# Side-Chain Substitutions in a Minibinder for a Ribonuclease H-like Protein

The target is a ribonuclease H-like protein from *Pristiophorus japonicus*, or possibly one domain of it.

Target sequence: MGDPHECHAQEWEDSPGNISEIPLEDPDLTLYVDGSRKYIQGTPPTGWAAVDGARNTVLSGGLDGGLSAQVAKLIALIEALQLAEGKWANIYTDSRYAFGVVHGYMTTWERWGFVTAGGEAIKHEGWIRLLLDAASKPAEAAVIKVKAYQKVVDDIQRGDEAADKAAQEVAQEAAVSSEVREESNNSTRPSAVFKLL

Starting binder sequence: SEEREELERRFLALAERFDRLEKAGRPEDEEEQKEILRQILEIAKTEEELKYYYSLAKERGFPHVEKFLKPVIPLAELERDFDAEQ

Computed backbone of the complex, before any changes:
Amino acid sequence: MGDPHECHAQEWEDSPGNISEIPLEDPDLTLYVDGSRKYIQGTPPTGWAAVDGARNTVLSGGLDGGLSAQVAKLIALIEALQLAEGKWANIYTDSRYAFGVVHGYMTTWERWGFVTAGGEAIKHEGWIRLLLDAASKPAEAAVIKVKAYQKVVDDIQRGDEAADKAAQEVAQEAAVSSEVREESNNSTRPSAVFKLL
Amino acid sequence: SEEREELERRFLALAERFDRLEKAGRPEDEEEQKEILRQILEIAKTEEELKYYYSLAKERGFPHVEKFLKPVIPLAELERDFDAEQ
Repeated sequence: MGDPHECHAQEWEDSPGNISEIPLEDPDLTLYVDGSRKYIQGTPPTGWAAVDGARNTVLSGGLDGGLSAQVAKLIALIEALQLAEGKWANIYTDSRYAFGVVHGYMTTWERWGFVTAGGEAIKHEGWIRLLLDAASKPAEAAVIKVKAYQKVVDDIQRGDEAADKAAQEVAQEAAVSSEVREESNNSTRPSAVFKLL
Repeated sequence: SEEREELERRFLALAERFDRLEKAGRPEDEEEQKEILRQILEIAKTEEELKYYYSLAKERGFPHVEKFLKPVIPLAELERDFDAEQ
């Protein structure tokens, strides 16, 4: 019997072999990721989260208040990709930066060794290298940009909103609590993100 | 100006060389290709220069250099807009 995907949206010619812009049809895992920074006088706290299709928080973490919400969104994507190791995953982000890096930038930079002119490193190179490593973990993944003002896709909007809310709650908890460890009695897989921090 | 014309000649020579090496597809050429790209980035440092040389590569038919410069331009734009603190 034939193939059902004859007239699909365009794919990037240099997309990573296991990463797509288009949602997978039967994923093992669906995650919505976000990062948030609470704007308060002084050092604003930052948090990130990944929630599943039932809007349960699957992963989250507080960050040093010196990191921006955009970095937090990148961290959330990195952690979601690591969680999806060996699986087929759809991962939704509202970050234009993360989406652009994954689909249009990071494979080109990896191929050419992050080449630069002279002594300046590529901005955020450390985060991008972690993203490249994380992107190699899933068996197949889609990294999907959440579209603004799209009311027709209610489940995606609800997932994105839940991830935003979870990230905000973690940021507020990081601002109040001195302890960053969640589930401190369990040595979960160490995040490569902490090694950069 | 004469200096700009010299930089354009150097860019076009680099782009032609890179395109030929990429078409050949030999792994042993990758270090030379990286060096060519480094030199291109020394010519095209600013966002305005990147856009100019990206357009020049596209106009003159150097698709592999065009492909390399394409993501460099969006990254600069993304970094400038990175603090949409909203």

All structures here are computed rather than measured, so every effect on binding is a prediction.

## Step 1: L41Y/F68W/K70M

Of the starting design and its L41Y/F68W/K70M variant, the better predicted binder is the starting design. It remains the baseline, the best design so far, on which each step builds. Binder L41, in helix 2, lies against target V115, T116 and A117. In binder helix 4, F68 meets target W112 and V115, while K70 has no stable partner. The larger aromatics may crowd this patch, but the variant cannot be placed reliably on the target.

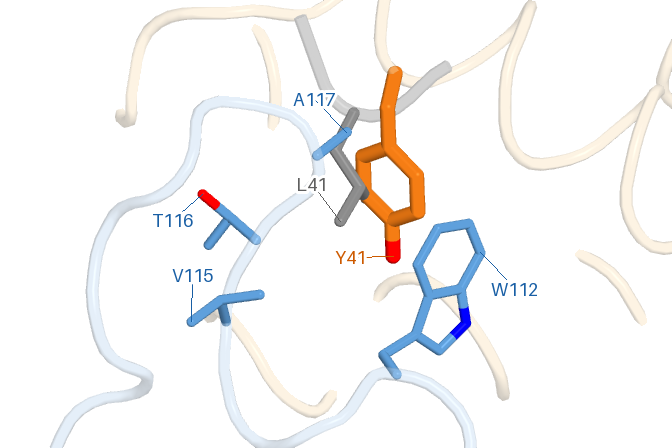
L41Y, with the old side chain gray, the new one orange, and target W112, V115, T116 and A117 blue. The close-ups each come from a single predicted structure, whose polar contacts are dashed; the text follows the consensus of the predictions, so the two can differ.

## Step 2: K67Y/V72L/F82L

Under K67Y/V72L/F82L, predicted affinity hardly moves, and the baseline stays. As the binder shifts, its residue 67 trades a salt bridge to target D14 for a hydrogen bond and contact with target E13. Binder L72 only grazes target W109, which valine rested against, and L82 keeps target Q70 but loses Y97. Gains and losses may cancel.

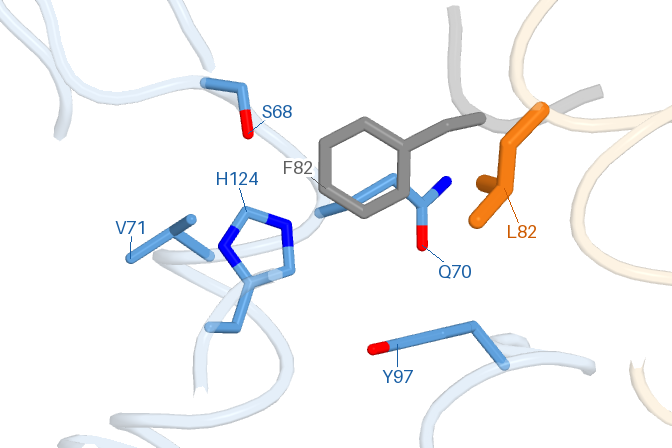
F82L beside target Q70, V71, Y97 and H124.

## Step 3: K34W/L78D/F82Y

In the K34W/L78D/F82Y variant, the binder's predicted hold on the target is far weaker. In the baseline, K34 contacts target W112, L78 contacts target R96 and Y97, and F82 contacts target Q70 and Y97. Burying aspartate in place of leucine could be costly, although no dependable model of the complex shows this.

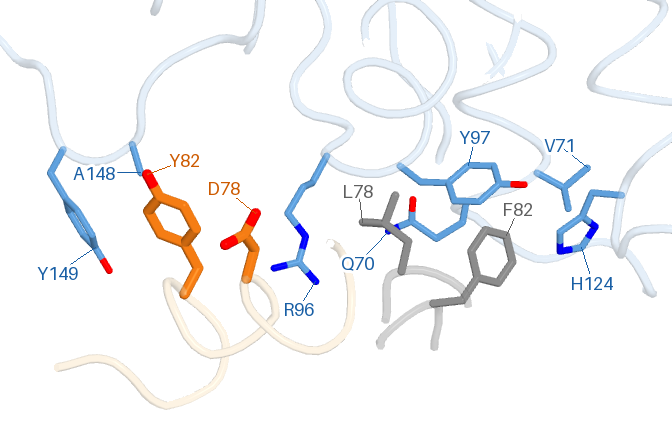
F82Y and L78D, overlaid on the baseline pose, near target Q70, R96 and Y97.

## Step 4: E85Q

When E85Q modifies the binder, its predicted affinity holds about steady. The glutamate has no lasting contact, whereas glutamine hydrogen-bonds to target Q70, and a shift brings binder L75 against target W109. An exposed hydrogen bond may add little because water competes for it. The substitution is not kept.

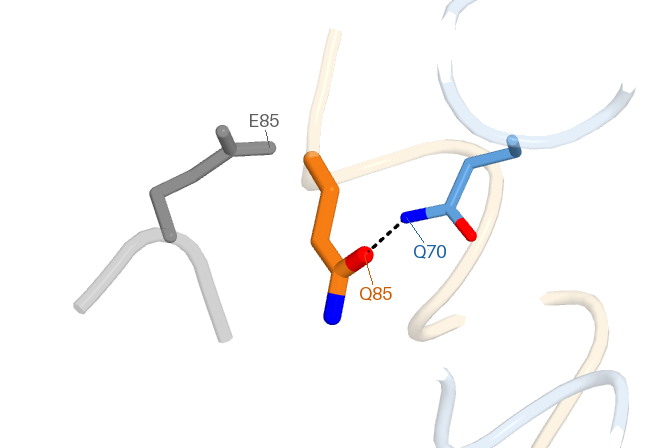
E85Q and target Q70, with the old binder overlaid on the new pose.

## Step 5: Q33K/L41K/E42K

Between the baseline and the Q33K/L41K/E42K variant, the better predicted binder is the baseline. There, Q33 touches target W112, L41 covers target V115 through A117, and E42 touches target A117. The variant's placement is uncertain, but added positive charge plausibly suits this largely nonpolar surface poorly.

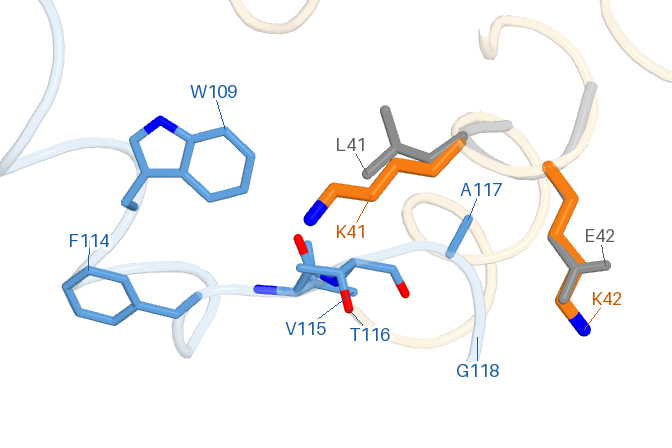
L41K and E42K, overlaid on the baseline pose, near target V115, T116 and A117.

## Step 6: K34Y/L37W/K67N

Under K34Y/L37W/K67N, computed affinity moves sharply downward. Binder K34 and L37 originally lean on target W112, with L37 also reaching target V115, and binder K67 pairs with target D14. Crowding and the loss of that charge pair are both possible causes; no trustworthy geometry emerges to separate them.

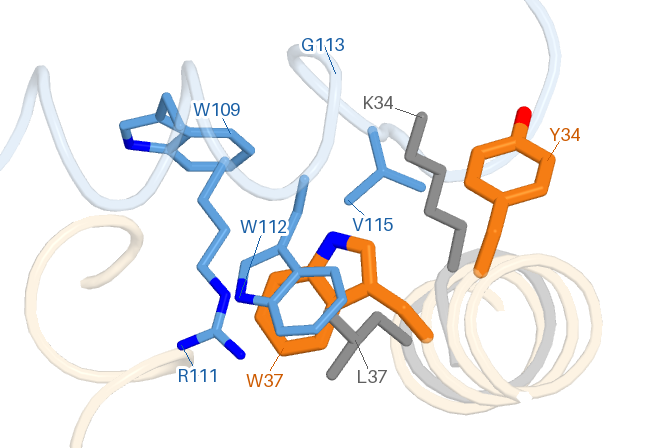
K34Y and L37W, overlaid on the baseline pose, near target W112 and V115.

## Step 7: F18Y/K34L/L75W

In the F18Y/K34L/L75W variant, the modeled hold on the target is much weaker. Baseline F18 and K34 contact target W112, and L75 contacts target Y97. Tryptophan may be too bulky for the leucine's site, though the new contacts are unresolved.

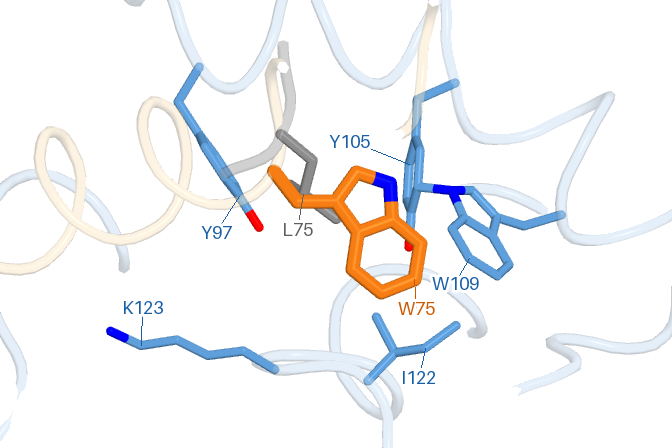
L75W, overlaid on the baseline pose, near target Y97, Y105 and I122.

## Step 8: F68W/E79R

With F68W/E79R, the binder's predicted affinity falls. Binder E79 lies against target K123, which could repel an arginine. F68W, facing target W112 and V115, also appears in step 1, but neither variant isolates it or yields a reliable complex.

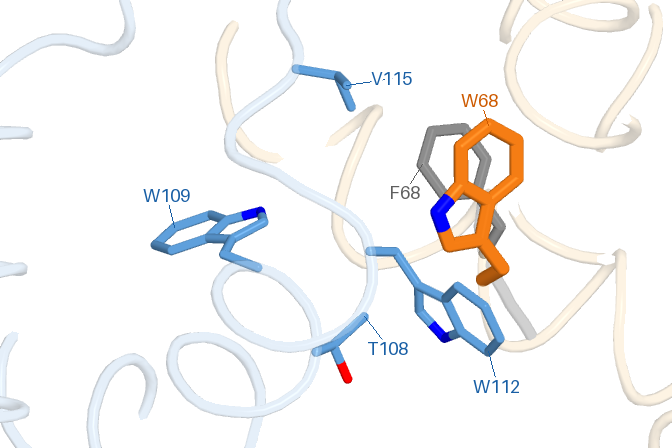
F68W beside target T108, W109, W112 and V115.

## Step 9: Q33V/R38Y/L75I

Of the baseline and the Q33V/R38Y/L75I variant, the better predicted binder is the baseline, by far. Its Q33, R38 and L75 contact target W112, V115 and Y97, respectively. Beta-branched valine and isoleucine may strain the binder's helices, but the variant has no well-defined placement to confirm this.

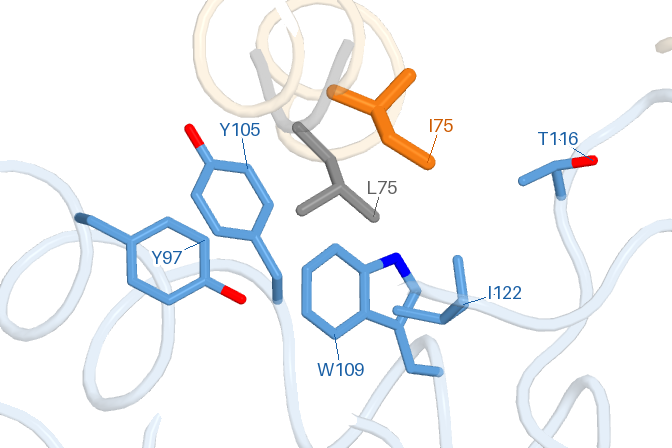
L75I beside target Y97, Y105, W109 and I122.

## Step 10: E79Q

Under E79Q, predicted affinity moves upward, and the variant becomes the baseline. Glutamate merely rests against target K123. Glutamine hydrogen-bonds to the backbone of target A121 and K123 and nestles against I122, K123 and H124. Unlike a carboxylate, an amide both donates and accepts hydrogen bonds, which probably suits this stretch of backbone.

The binder also shifts. Its K34, K45 and F68 gain contacts with target V115, E120 and T108, respectively, while L41 and E42 leave target A117 and L75 leaves target Y97.

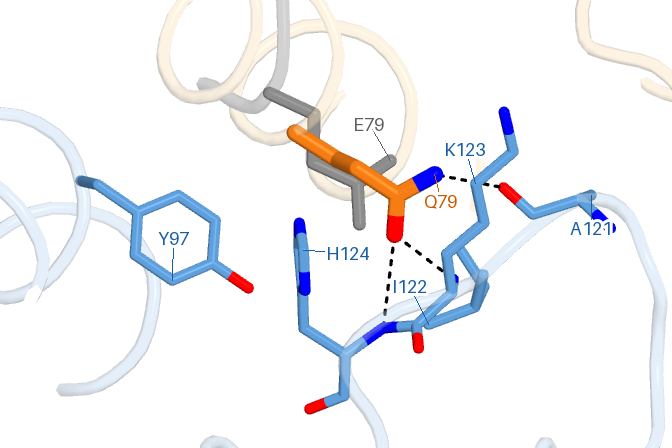
E79Q beside target A121, I122, K123 and H124.

## Step 11: K23R/K34R/E49D

In the K23R/K34R/E49D variant, the predicted hold is stronger, and all three substitutions carry forward. Where binder K34 touched target W112 and V115, R34 lies against W112 and hydrogen-bonds to its backbone. Binder E30 gains a salt bridge to target R111, and Q79 a hydrogen bond to the target E120 backbone. Binder positions 23 and 49 have no persistent contacts before or after, so R34 is the likeliest contributor, although it is not tested alone.

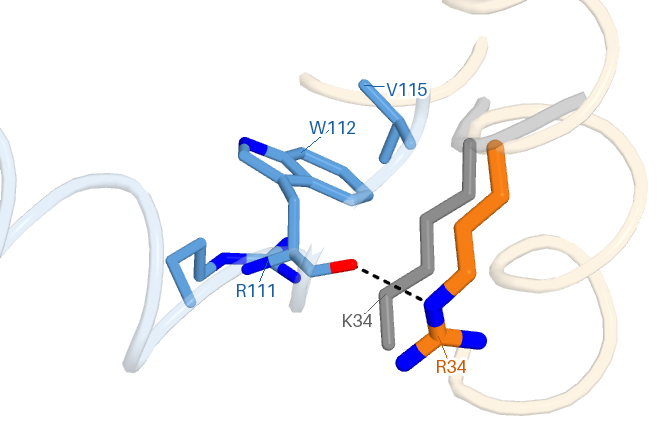
K34R beside target R111, W112 and V115.

## Step 12: F18S/R38M/L78N

When F18S/R38M/L78N modifies the binder, its expected affinity falls steeply. Baseline F18 meets target W112, R38 meets target V115, and L78 meets target R96, Y97 and G100. Serine and asparagine presumably give up nonpolar packing at both ends of the interface, though the variant cannot be positioned with confidence.

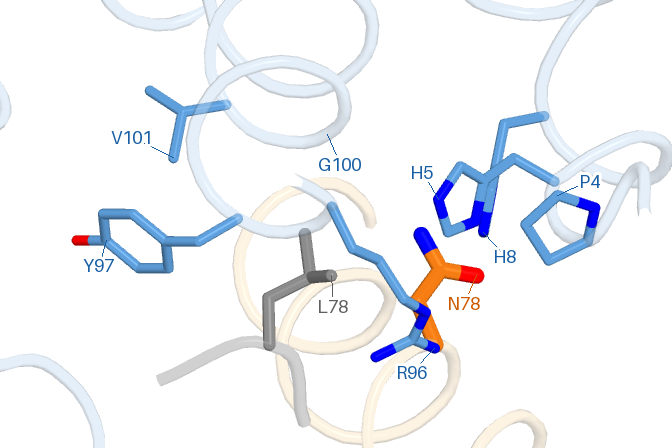
L78N, overlaid on the baseline pose, near target R96, Y97, G100 and V101.

## Step 13: Y54E/P74Q

Between the baseline and the Y54E/P74Q variant, the better predicted binder is the variant, by a wide margin, and it becomes the baseline. Neither original residue contacts the target consistently; nor does E54, and Q74 only brushes target G104. Elsewhere, binder K45 forms a salt bridge with target E120 and F68 gains contact with target W112, while Q79 loses its bond to the target E120 backbone.

Contacts at the substituted sites do not explain the gain. Removing proline may let helix 4 settle better, but that effect cannot be separated from Y54E.

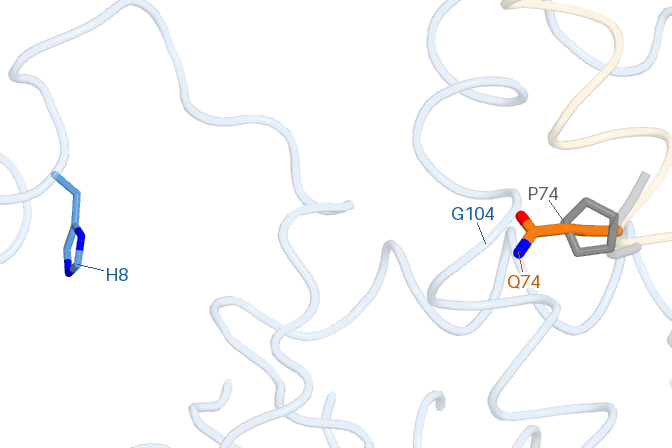
P74Q beside target H8 and G104.

## Step 14: L50H/Q79N/Q86V

Under L50H/Q79N/Q86V, predicted affinity moves downward. Binder position 50 loses contact with target A121, and position 86 loses its hydrogen bond to target S68. The shorter N79 keeps the bond to the target K123 backbone and adds one to Y97, but no longer reaches A121 or I122. Binder helix 2 also trades contacts with target V115 for A117. Any of these losses could contribute.

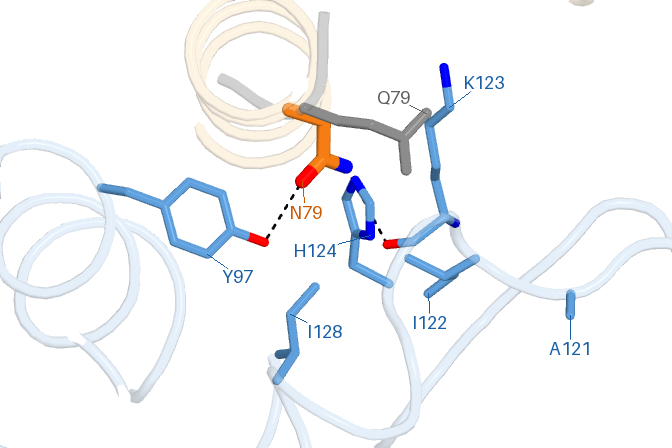
Q79N beside target Y97, A121, I122, K123 and H124.

## Step 15: K45H/F82A/E85T

In the K45H/F82A/E85T variant, the computed hold on the target is far weaker. Binder H45 retains backbone hydrogen bonding but loses the salt bridge to target E120. Binder A82 still touches target Q70 and Y97 but, unlike phenylalanine, misses V71 and H124. Binder T85 loses the hydrogen bond to target Q70. These polar and packing losses probably add up.

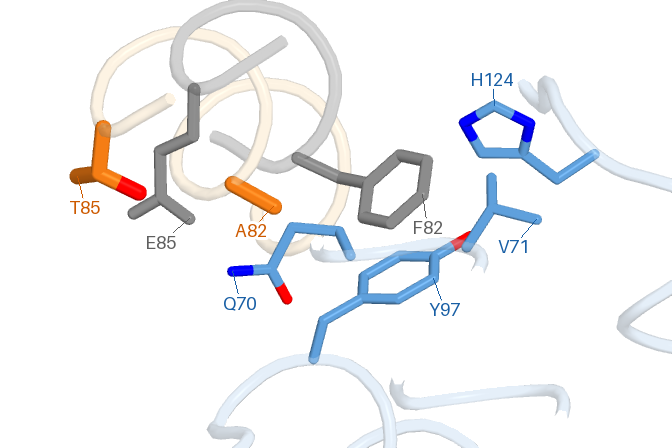
F82A and E85T beside target Q70, V71, Y97 and H124.

## The resulting design

The best design comes from step 13. It carries K23R/K34R/E49D/Y54E/P74Q/E79Q and is predicted to bind far better than the starting design, with a confidently modeled interface.

Final binder sequence: SEEREELERRFLALAERFDRLERAGRPEDEEEQREILRQILEIAKTEEDLKYYESLAKERGFPHVEKFLKPVIQLAELQRDFDAEQ

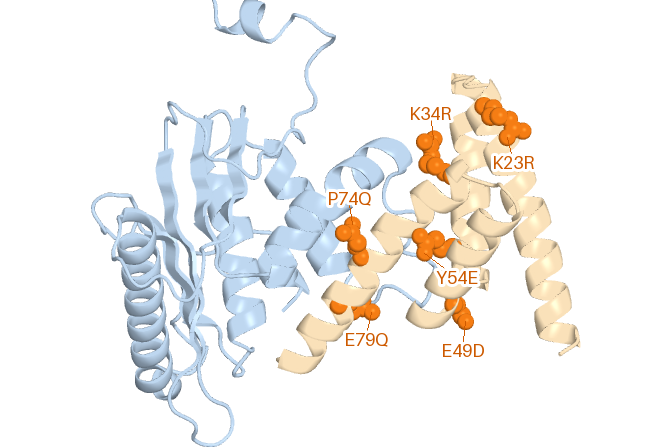
The final complex, with the target pale blue, the binder pale orange and the changed side chains as orange spheres.

## What this target wants from a binder

The predictions favor nonpolar packing on two patches. Binder F18, L37, L41 and F68 cover the area around target W112 and V115, with arginine at binder position 34 alongside. Binder L75, L78 and F82 cover the area around target Y97, V101 and I122. Leucine at binder position 82 is tolerated in one combination.

Among polar residues, the best-supported choice is glutamine at binder position 79, which is long enough to bond to the backbone of both target A121 and K123. Binder E22, K45 and D81 supply opposite charges for target R111, E120 and R96, respectively. Y54E and P74Q are favored as a pair.

The predictions disfavor variants with bulkier aromatics at binder positions 37, 41, 68 or 75, polar residues at 78, hydrophobic residues at 34, or alanine at 82. Each of these comes with other substitutions, so its individual cost remains an inference.